The binder covers a mostly helical surface of the target, where leucine, isoleucine and valine side chains lie among serines and acidic residues. The target is a carrier domain-containing protein from Nitrospira sp., possibly a single domain of it, and the binder is a nanobody, numbered sequentially along its chain.

Target: MVNNAIEERVREIILERVPKSRKEGLGSTDQLLSGGLLDSLGILDVVTILEQTFDLTVDDEELVPENFESIESISAFIHKKRGAAESGPSKDV

Starting binder: QVQLQESGGGLVQAGGSLRLSCAVSGSISRILLMGWYRQAPGKQREFVASIWRTGTAAYRDSVKGRFTISRDNAKNTVYLQMNSLKPEDTAVYYCNALARPRPGSRRLEHYWGQGTQVTVSS

The predicted pose of the binder on its target:
Amino acid sequence: MVNNAIEERVREIILERVPKSRKEGLGSTDQLLSGGLLDSLGILDVVTILEQTFDLTVDDEELVPENFESIESISAFIHKKRGAAESGPSKDV
Amino acid sequence: QVQLQESGGGLVQAGGSLRLSCAVSGSISRILLMGWYRQAPGKQREFVASIWRTGTAAYRDSVKGRFTISRDNAKNTVYLQMNSLKPEDTAVYYCNALARPRPGSRRLEHYWGQGTQVTVSS
Repeated sequence: MVNNAIEERVREIILERVPKSRKEGLGSTDQLLSGGLLDSLGILDVVTILEQTFDLTVDDEELVPENFESIESISAFIHKKRGAAESGPSKDV
Repeated sequence: QVQLQESGGGLVQAGGSLRLSCAVSGSISRILLMGWYRQAPGKQREFVASIWRTGTAAYRDSVKGRFTISRDNAKNTVYLQMNSLKPEDTAVYYCNALARPRPGSRRLEHYWGQGTQVTVSS
């Protein structure tokens, strides 16, 4: 389940860190790591900014390629980390 | 202090093979990502391959199918098996590691080796 607002902010973060020639048409499932769009320097930047932007902590066990290989993967990871705080609408009033 | 030491470089004929090794020593916490970069004279350093602590690997397209990265987490060592070498693979190969400098640190840092020369003659 991908939240469009989360994905849009993730996309902005990633677009600032990939080669200019690759920004046009970058898809949400494009492989950032194995596709050569980001290297280990880029990953360091991305993790730092995601933690700040989404006010979350990436644990060592979560720092794996499955969570960071694409815009979609990153967005899903963020949604999962924040989803526990977004309980159902049950008791607002 | 953390040191990365590459080995296994050398001169080889086109079509040949080399195996690079890189050992990480010093006071360092869990190494999350290890990899290889290369730089030919007059060119920018370029990504070659990386491998996550979990064993998942990524490769530059031009080396896929010819190069294999692997790691031994217990020894903090990464290997690059290079097969079907071409003259265009000639470069200084640099090992790197992404790790936390100490247990409990939330900072991730990059560490680089000094490089090992690989020369592929035609």

All structures and outcomes here are computed rather than measured, each effect coming from a comparison of predicted interfaces. Every step alters the parent, meaning the best design so far.

## Step 1: Arg53Asn and Asn96Phe

Introduced together, Arg53Asn in CDR2 and Asn96Phe in CDR3 are predicted to be neutral for binding. Arg53 only grazes target Asp60 and Glu61, and asparagine finds no stable partner. Position 96 trades a hydrogen bond to target Ser40 for packing against it, while framework Tyr37 gains a bond to target Asp39. These changes may offset one another, and the parent stays.

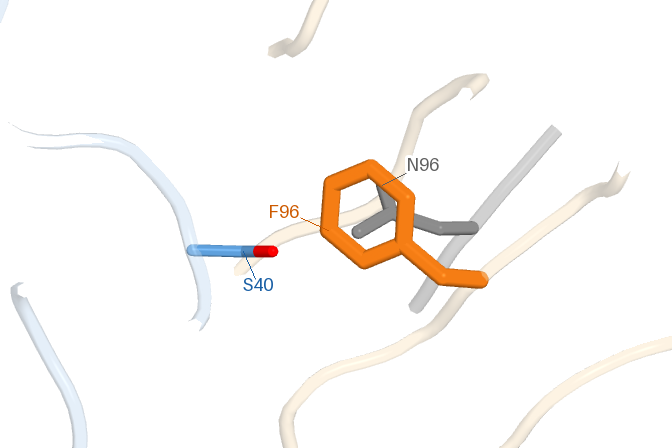
Asn96Phe beside target Ser40, with the old side chain gray, the new one orange and target residues blue. In every panel, a dashed line is a polar contact in that particular model; the discussion ignores those that don't recur across predictions.

## Step 2: Arg100Ser

If Arg100Ser is introduced into CDR3, binding is expected to weaken. Arg100 forms a salt bridge with target Asp60, and the variant cannot be placed reliably. Serine is short and uncharged, so it probably cannot replace that link. Arginine is retained.

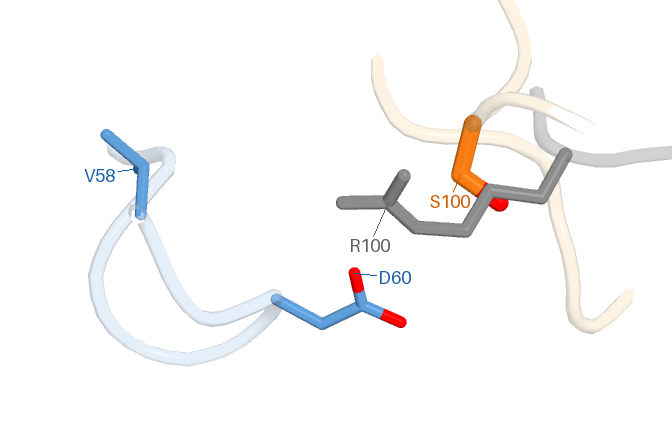
Arg100Ser, laid onto the parent's pose, near target Val58 and Asp60.

## Step 3: Arg30Tyr and Leu98Glu

In predicted binding, Arg30Tyr with Leu98Glu is a large improvement over the parent. In CDR1, position 30 gives up a salt bridge with target Glu61, and tyrosine both hydrogen-bonds to and packs against target Asp60. In CDR3, Glu98 lies against target Leu44 as leucine did, since glutamate also has a hydrocarbon stem. Contacts rearrange elsewhere too, with binder Ser50 gaining a bond to target Ser40 and binder Tyr37 losing one. Neither substitution can be credited alone, and both are carried forward.

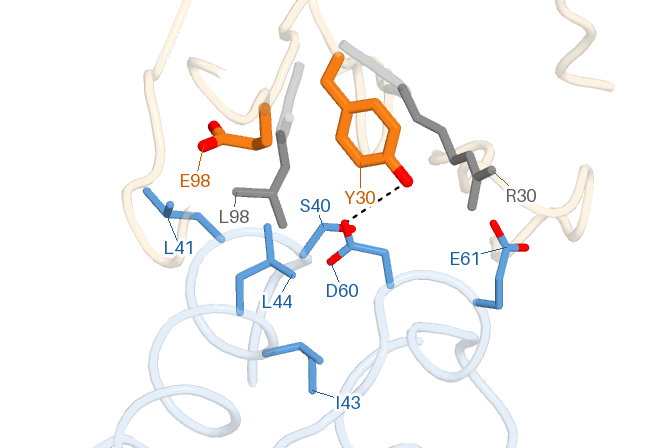
Leu98Glu and Arg30Tyr among target Ser40, Leu41, Ile43, Leu44, Asp60 and Glu61.

## Step 4: His110Asn

With His110Asn in CDR3, modelled binding rises. Histidine by now makes only marginal contact with target Leu41, whereas asparagine packs against it. The pose shifts, and binder Tyr30 moves its hydrogen bond to the backbone of target Asp60 and reaches target Leu63. The smaller side chain may let the binder settle more snugly. This variant becomes the parent.

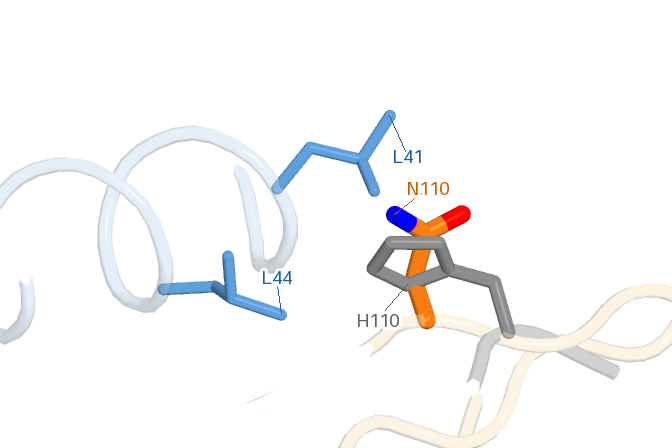
His110Asn beside target Leu41 and Leu44.

## Step 5: Leu32Pro and Arg100Ile

Predicted binding strength for the variant with Leu32Pro and Arg100Ile seems far lower than for the parent. Leu32 in CDR1 rests on target Leu63, while Arg100 engages target Asp60 and the backbone of Val58. No dependable pose emerges. Proline may distort the loop and isoleucine cannot make arginine's polar bonds, so either could be responsible. Both are discarded.

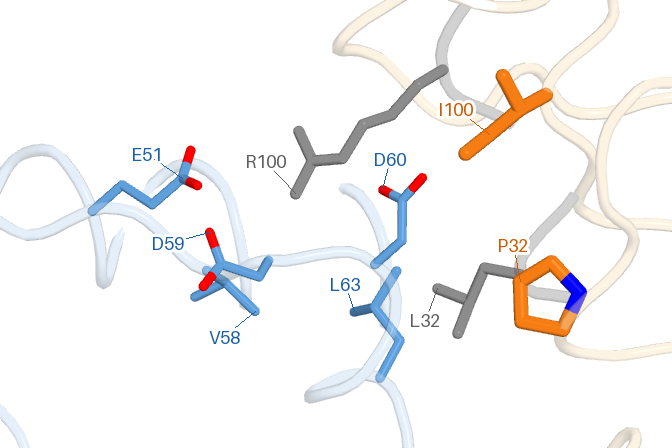
Arg100Ile and Leu32Pro near target Glu51, Val58, Asp59, Asp60 and Leu63.

## Step 6: Leu33Arg

Introduced into CDR1, Leu33Arg is a large setback for predicted binding. Binder Leu33 sits against target Ser40 and Ile43, and the variant's position on the target is uncertain. A long, charged side chain is probably hard to accommodate in this largely nonpolar spot. Leucine stays.

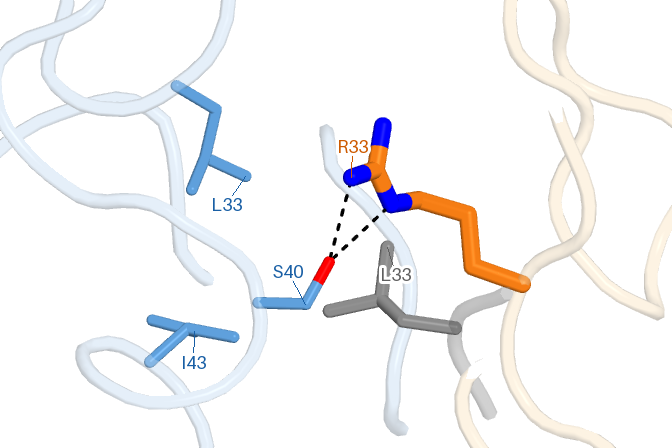
Leu33Arg near target Leu33, Ser40 and Ile43.

## Step 7: Ala57Ser and Arg106Thr

If Ala57Ser and Arg106Thr are introduced, binding is predicted to weaken greatly. Ala57 in CDR2 merely brushes target Ser34, while Arg106 in CDR3 hydrogen-bonds to target Thr57. The variant has no reliable placement. Threonine's short reach is a plausible cause, but the two effects cannot be separated, and neither substitution is kept.

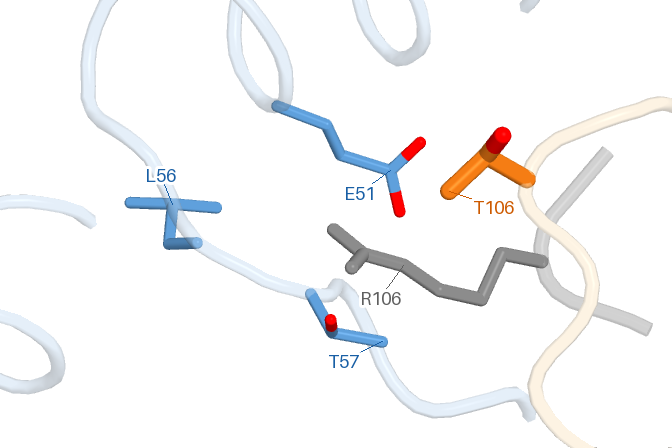
Arg106Thr near target Glu51, Leu56 and Thr57.

## Step 8: Leu33Val

In terms of computed binding, Leu33Val is far behind the parent. Valine loses leucine's packing on target Ile43 and only skims Ser40 and Leu44. The pose shifts, and binder Tyr30 loses target Leu63 and its bond to the Asp60 backbone. Nonpolar character is apparently insufficient without leucine's length, so the parent stands.

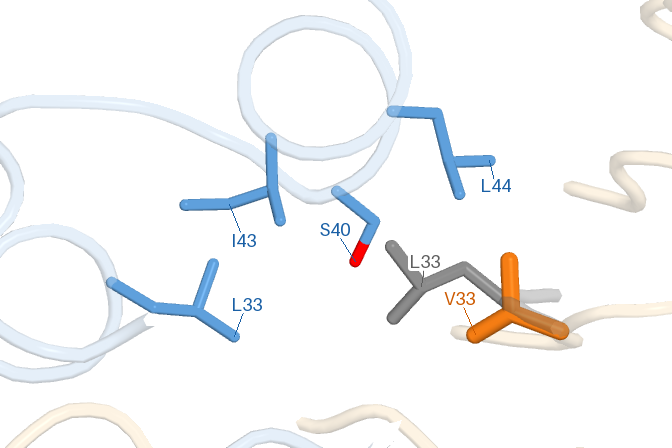
Leu33Val among target Leu33, Ser40, Ile43 and Leu44.

## Step 9: Arg100Phe

With Arg100Phe, modelled binding drops sharply. The ring packs on target Leu44, Asp60 and Leu63, but arginine's salt bridge and backbone hydrogen bond are gone. In the shifted pose, binder Arg106 pairs with target Glu51 and Asp60, while binder Tyr30 loses target Leu63. The new contacts seem a poor exchange for the old, and Arg100 remains.

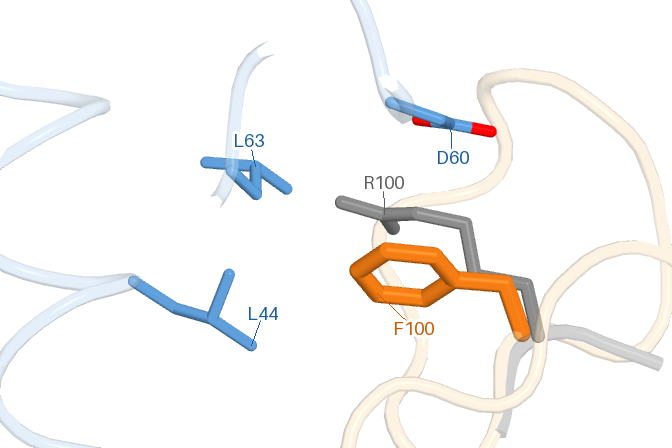
Arg100Phe, with the parent laid onto the new pose, near target Leu44, Asp60 and Leu63.

## Step 10: Leu32Phe

Predicted binding strength for the Leu32Phe variant is higher than for the parent. Both side chains pack on target Leu63, but the broader ring may cover it more fully. Binder Trp52 also gains contact with target Phe68, although binder Leu33 loses target Ser40. Phe32 is carried forward.

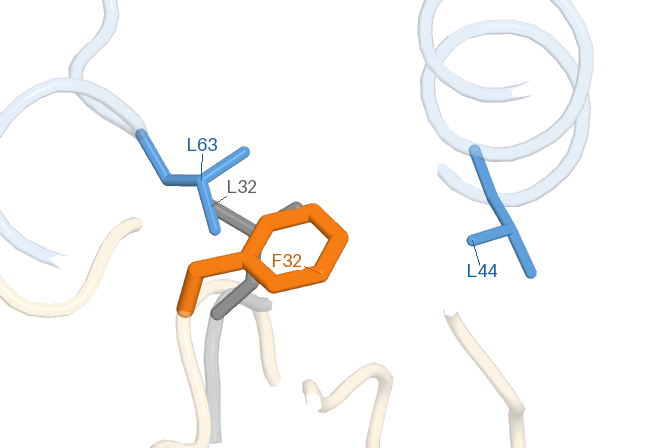
Leu32Phe beside target Leu44 and Leu63.

## Step 11: Tyr30His and Trp52Lys

Introduced together, Tyr30His and Trp52Lys are a severe setback for predicted binding. Tyr30 contacts target Asp60 and Leu63, and Trp52 in CDR2 spans target Leu33, Ile43, Leu63, Val64, Pro65 and Phe68. The variant yields no trustworthy pose. A slender, charged lysine is unlikely to replace tryptophan on this hydrophobic patch, though histidine may share the blame. The parent is unchanged.

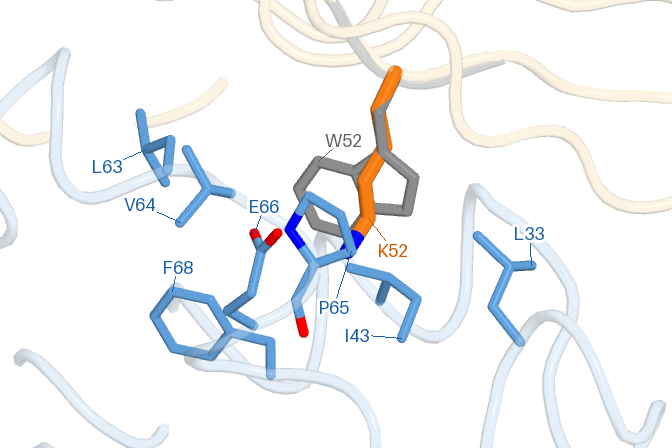
Trp52Lys, laid onto the parent's pose, near target Leu33, Ile43, Leu63, Val64, Pro65, Glu66 and Phe68.

## Step 12: Leu108Ile

If Leu108Ile is introduced into CDR3, binding is expected to weaken. Leucine touches target Leu44, Val47 and Leu63, and isoleucine keeps Leu44 and Val47 but misses Leu63. The isomers are equal in size, so branching closer to the backbone probably spoils the fit. Leucine is retained.

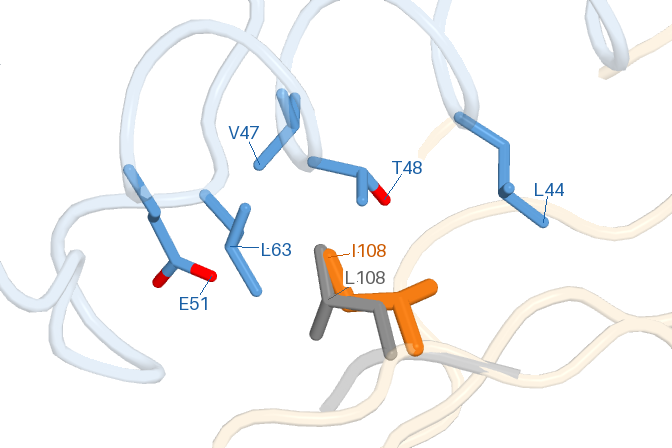
Leu108Ile among target Leu44, Val47, Thr48, Glu51 and Leu63.

## Step 13: Tyr30Ser and Phe32Leu

In modelled binding, Tyr30Ser with Phe32Leu falls far below the parent. Serine hydrogen-bonds to target Asp60 but lacks tyrosine's packing on Asp60 and Leu63. Leu32 still touches target Leu63, while binder Trp52 loses target Phe68. Undoing step 10 likely explains part of the loss, and removing the tyrosine ring may add to it. Both aromatic residues stay.

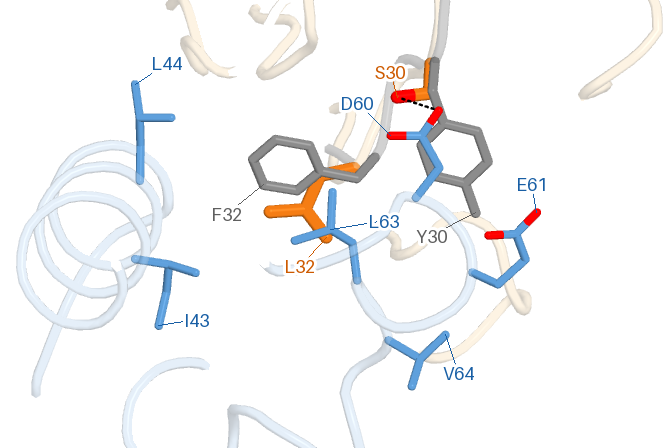
Tyr30Ser and Phe32Leu near target Ile43, Leu44, Asp60, Glu61, Leu63 and Val64.

## Step 14: Arg106Lys

With Arg106Lys, computed binding holds steady. In this parent, arginine forms a salt bridge with target Asp55, whereas lysine only grazes target Glu51. That particular bridge therefore seems dispensable, perhaps because a long, positive side chain still suits the acidic surroundings. With no gain, arginine remains.

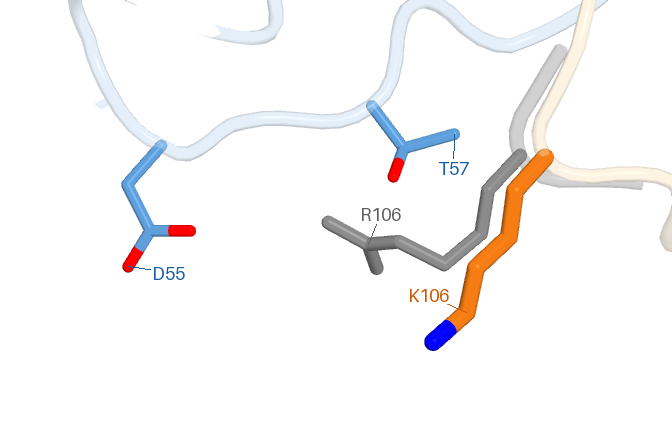
Arg106Lys near target Asp55 and Thr57.

## Step 15: Ala58Met and Arg100Leu

Predicted binding strength for the variant with Ala58Met and Arg100Leu seems much lower than for the parent. Ala58 in CDR2 fits against target Leu33 and Ser34, and Arg100 now links target Glu51, Asp60 and the Val58 backbone. The variant cannot be positioned with confidence. Losing arginine fits the earlier results at position 100, although methionine may also crowd its site. Neither is adopted.

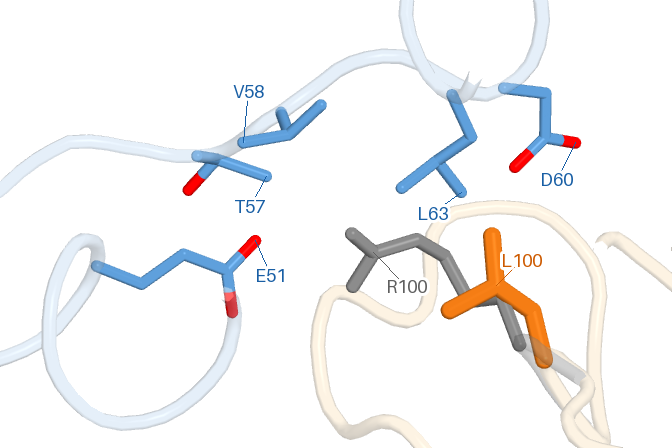
Arg100Leu, laid onto the parent's pose, near target Glu51, Thr57, Val58, Asp60 and Leu63.

## Step 16: Tyr30Thr

Introduced alone, Tyr30Thr is a setback for predicted binding. Threonine hardly reaches target Asp60, forfeiting the backbone hydrogen bond and the packing on target Leu63. Binder Trp52 and Asn110 also lose target Phe68 and Leu44, respectively. A hydroxyl group appears insufficient without tyrosine's ring and reach, so Tyr30 is kept.

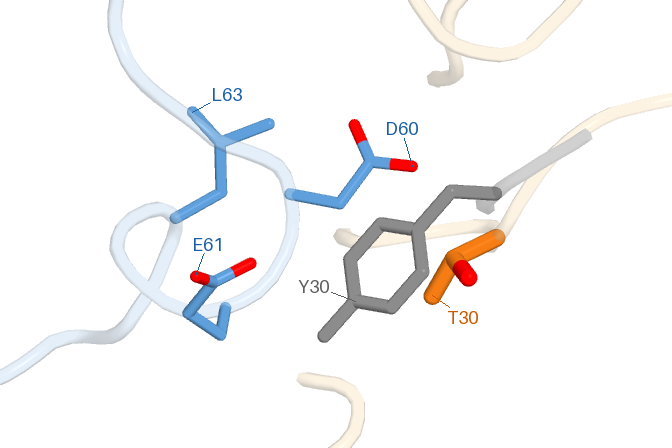
Tyr30Thr near target Asp60, Glu61 and Leu63.

## Step 17: Leu33Phe

If Leu33Phe is introduced, binding is predicted to weaken markedly. Like leucine, the ring packs on target Leu33 and Ile43, and it adds Ser40, while binder Glu98 gains target Leu41. These contacts do not explain the loss, though the ring may be too bulky. Leucine stays.

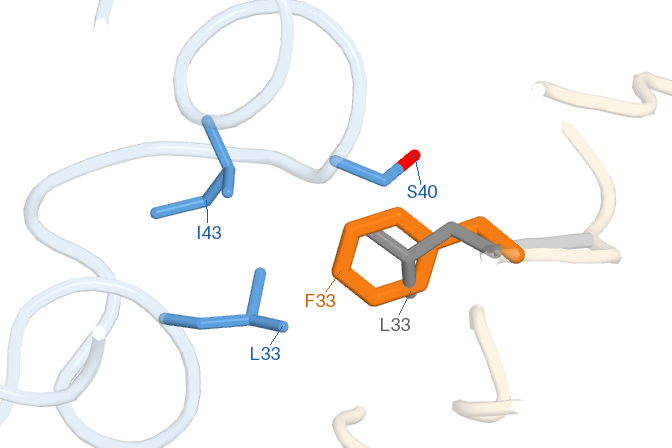
Leu33Phe among target Leu33, Ser40 and Ile43.

## What the target favors

The best design is the one from step 10. It carries Arg30Tyr, Leu32Phe, Leu98Glu and His110Asn, has a confidently modelled interface, and is predicted to bind far better than the starting binder.

Final binder: QVQLQESGGGLVQAGGSLRLSCAVSGSISYIFLMGWYRQAPGKQREFVASIWRTGTAAYRDSVKGRFTISRDNAKNTVYLQMNSLKPEDTAVYYCNAEARPRPGSRRLENYWGQGTQVTVSS

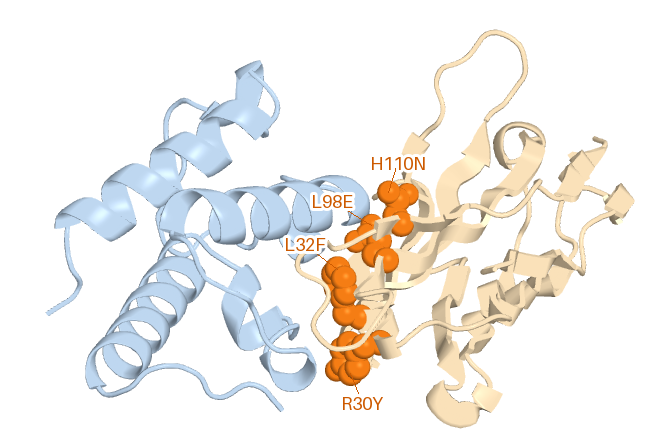
The final complex, with the target pale blue, the binder pale orange and side chains that differ from the start as orange spheres.

The predictions favor closely fitted hydrophobic side chains over target Ile43, Leu44 and Leu63. These are aromatic rings at binder positions 30 and 32, leucine at 33 and 108, and probably tryptophan at 52, which is never varied alone. Around target Ser40 and Leu41, they favor asparagine over histidine at binder position 110. Binder Tyr37 and Glu98 supply hydrogen bonds there, though their separate contributions are untested.

At the acidic edge formed by target Glu51 and Asp60, the predictions favor arginine at binder position 100, while position 106 accepts arginine or lysine. They disfavor an uncharged residue at 100, a small one at 30, isoleucine at 108, and a smaller, bulkier or charged replacement for binder Leu33.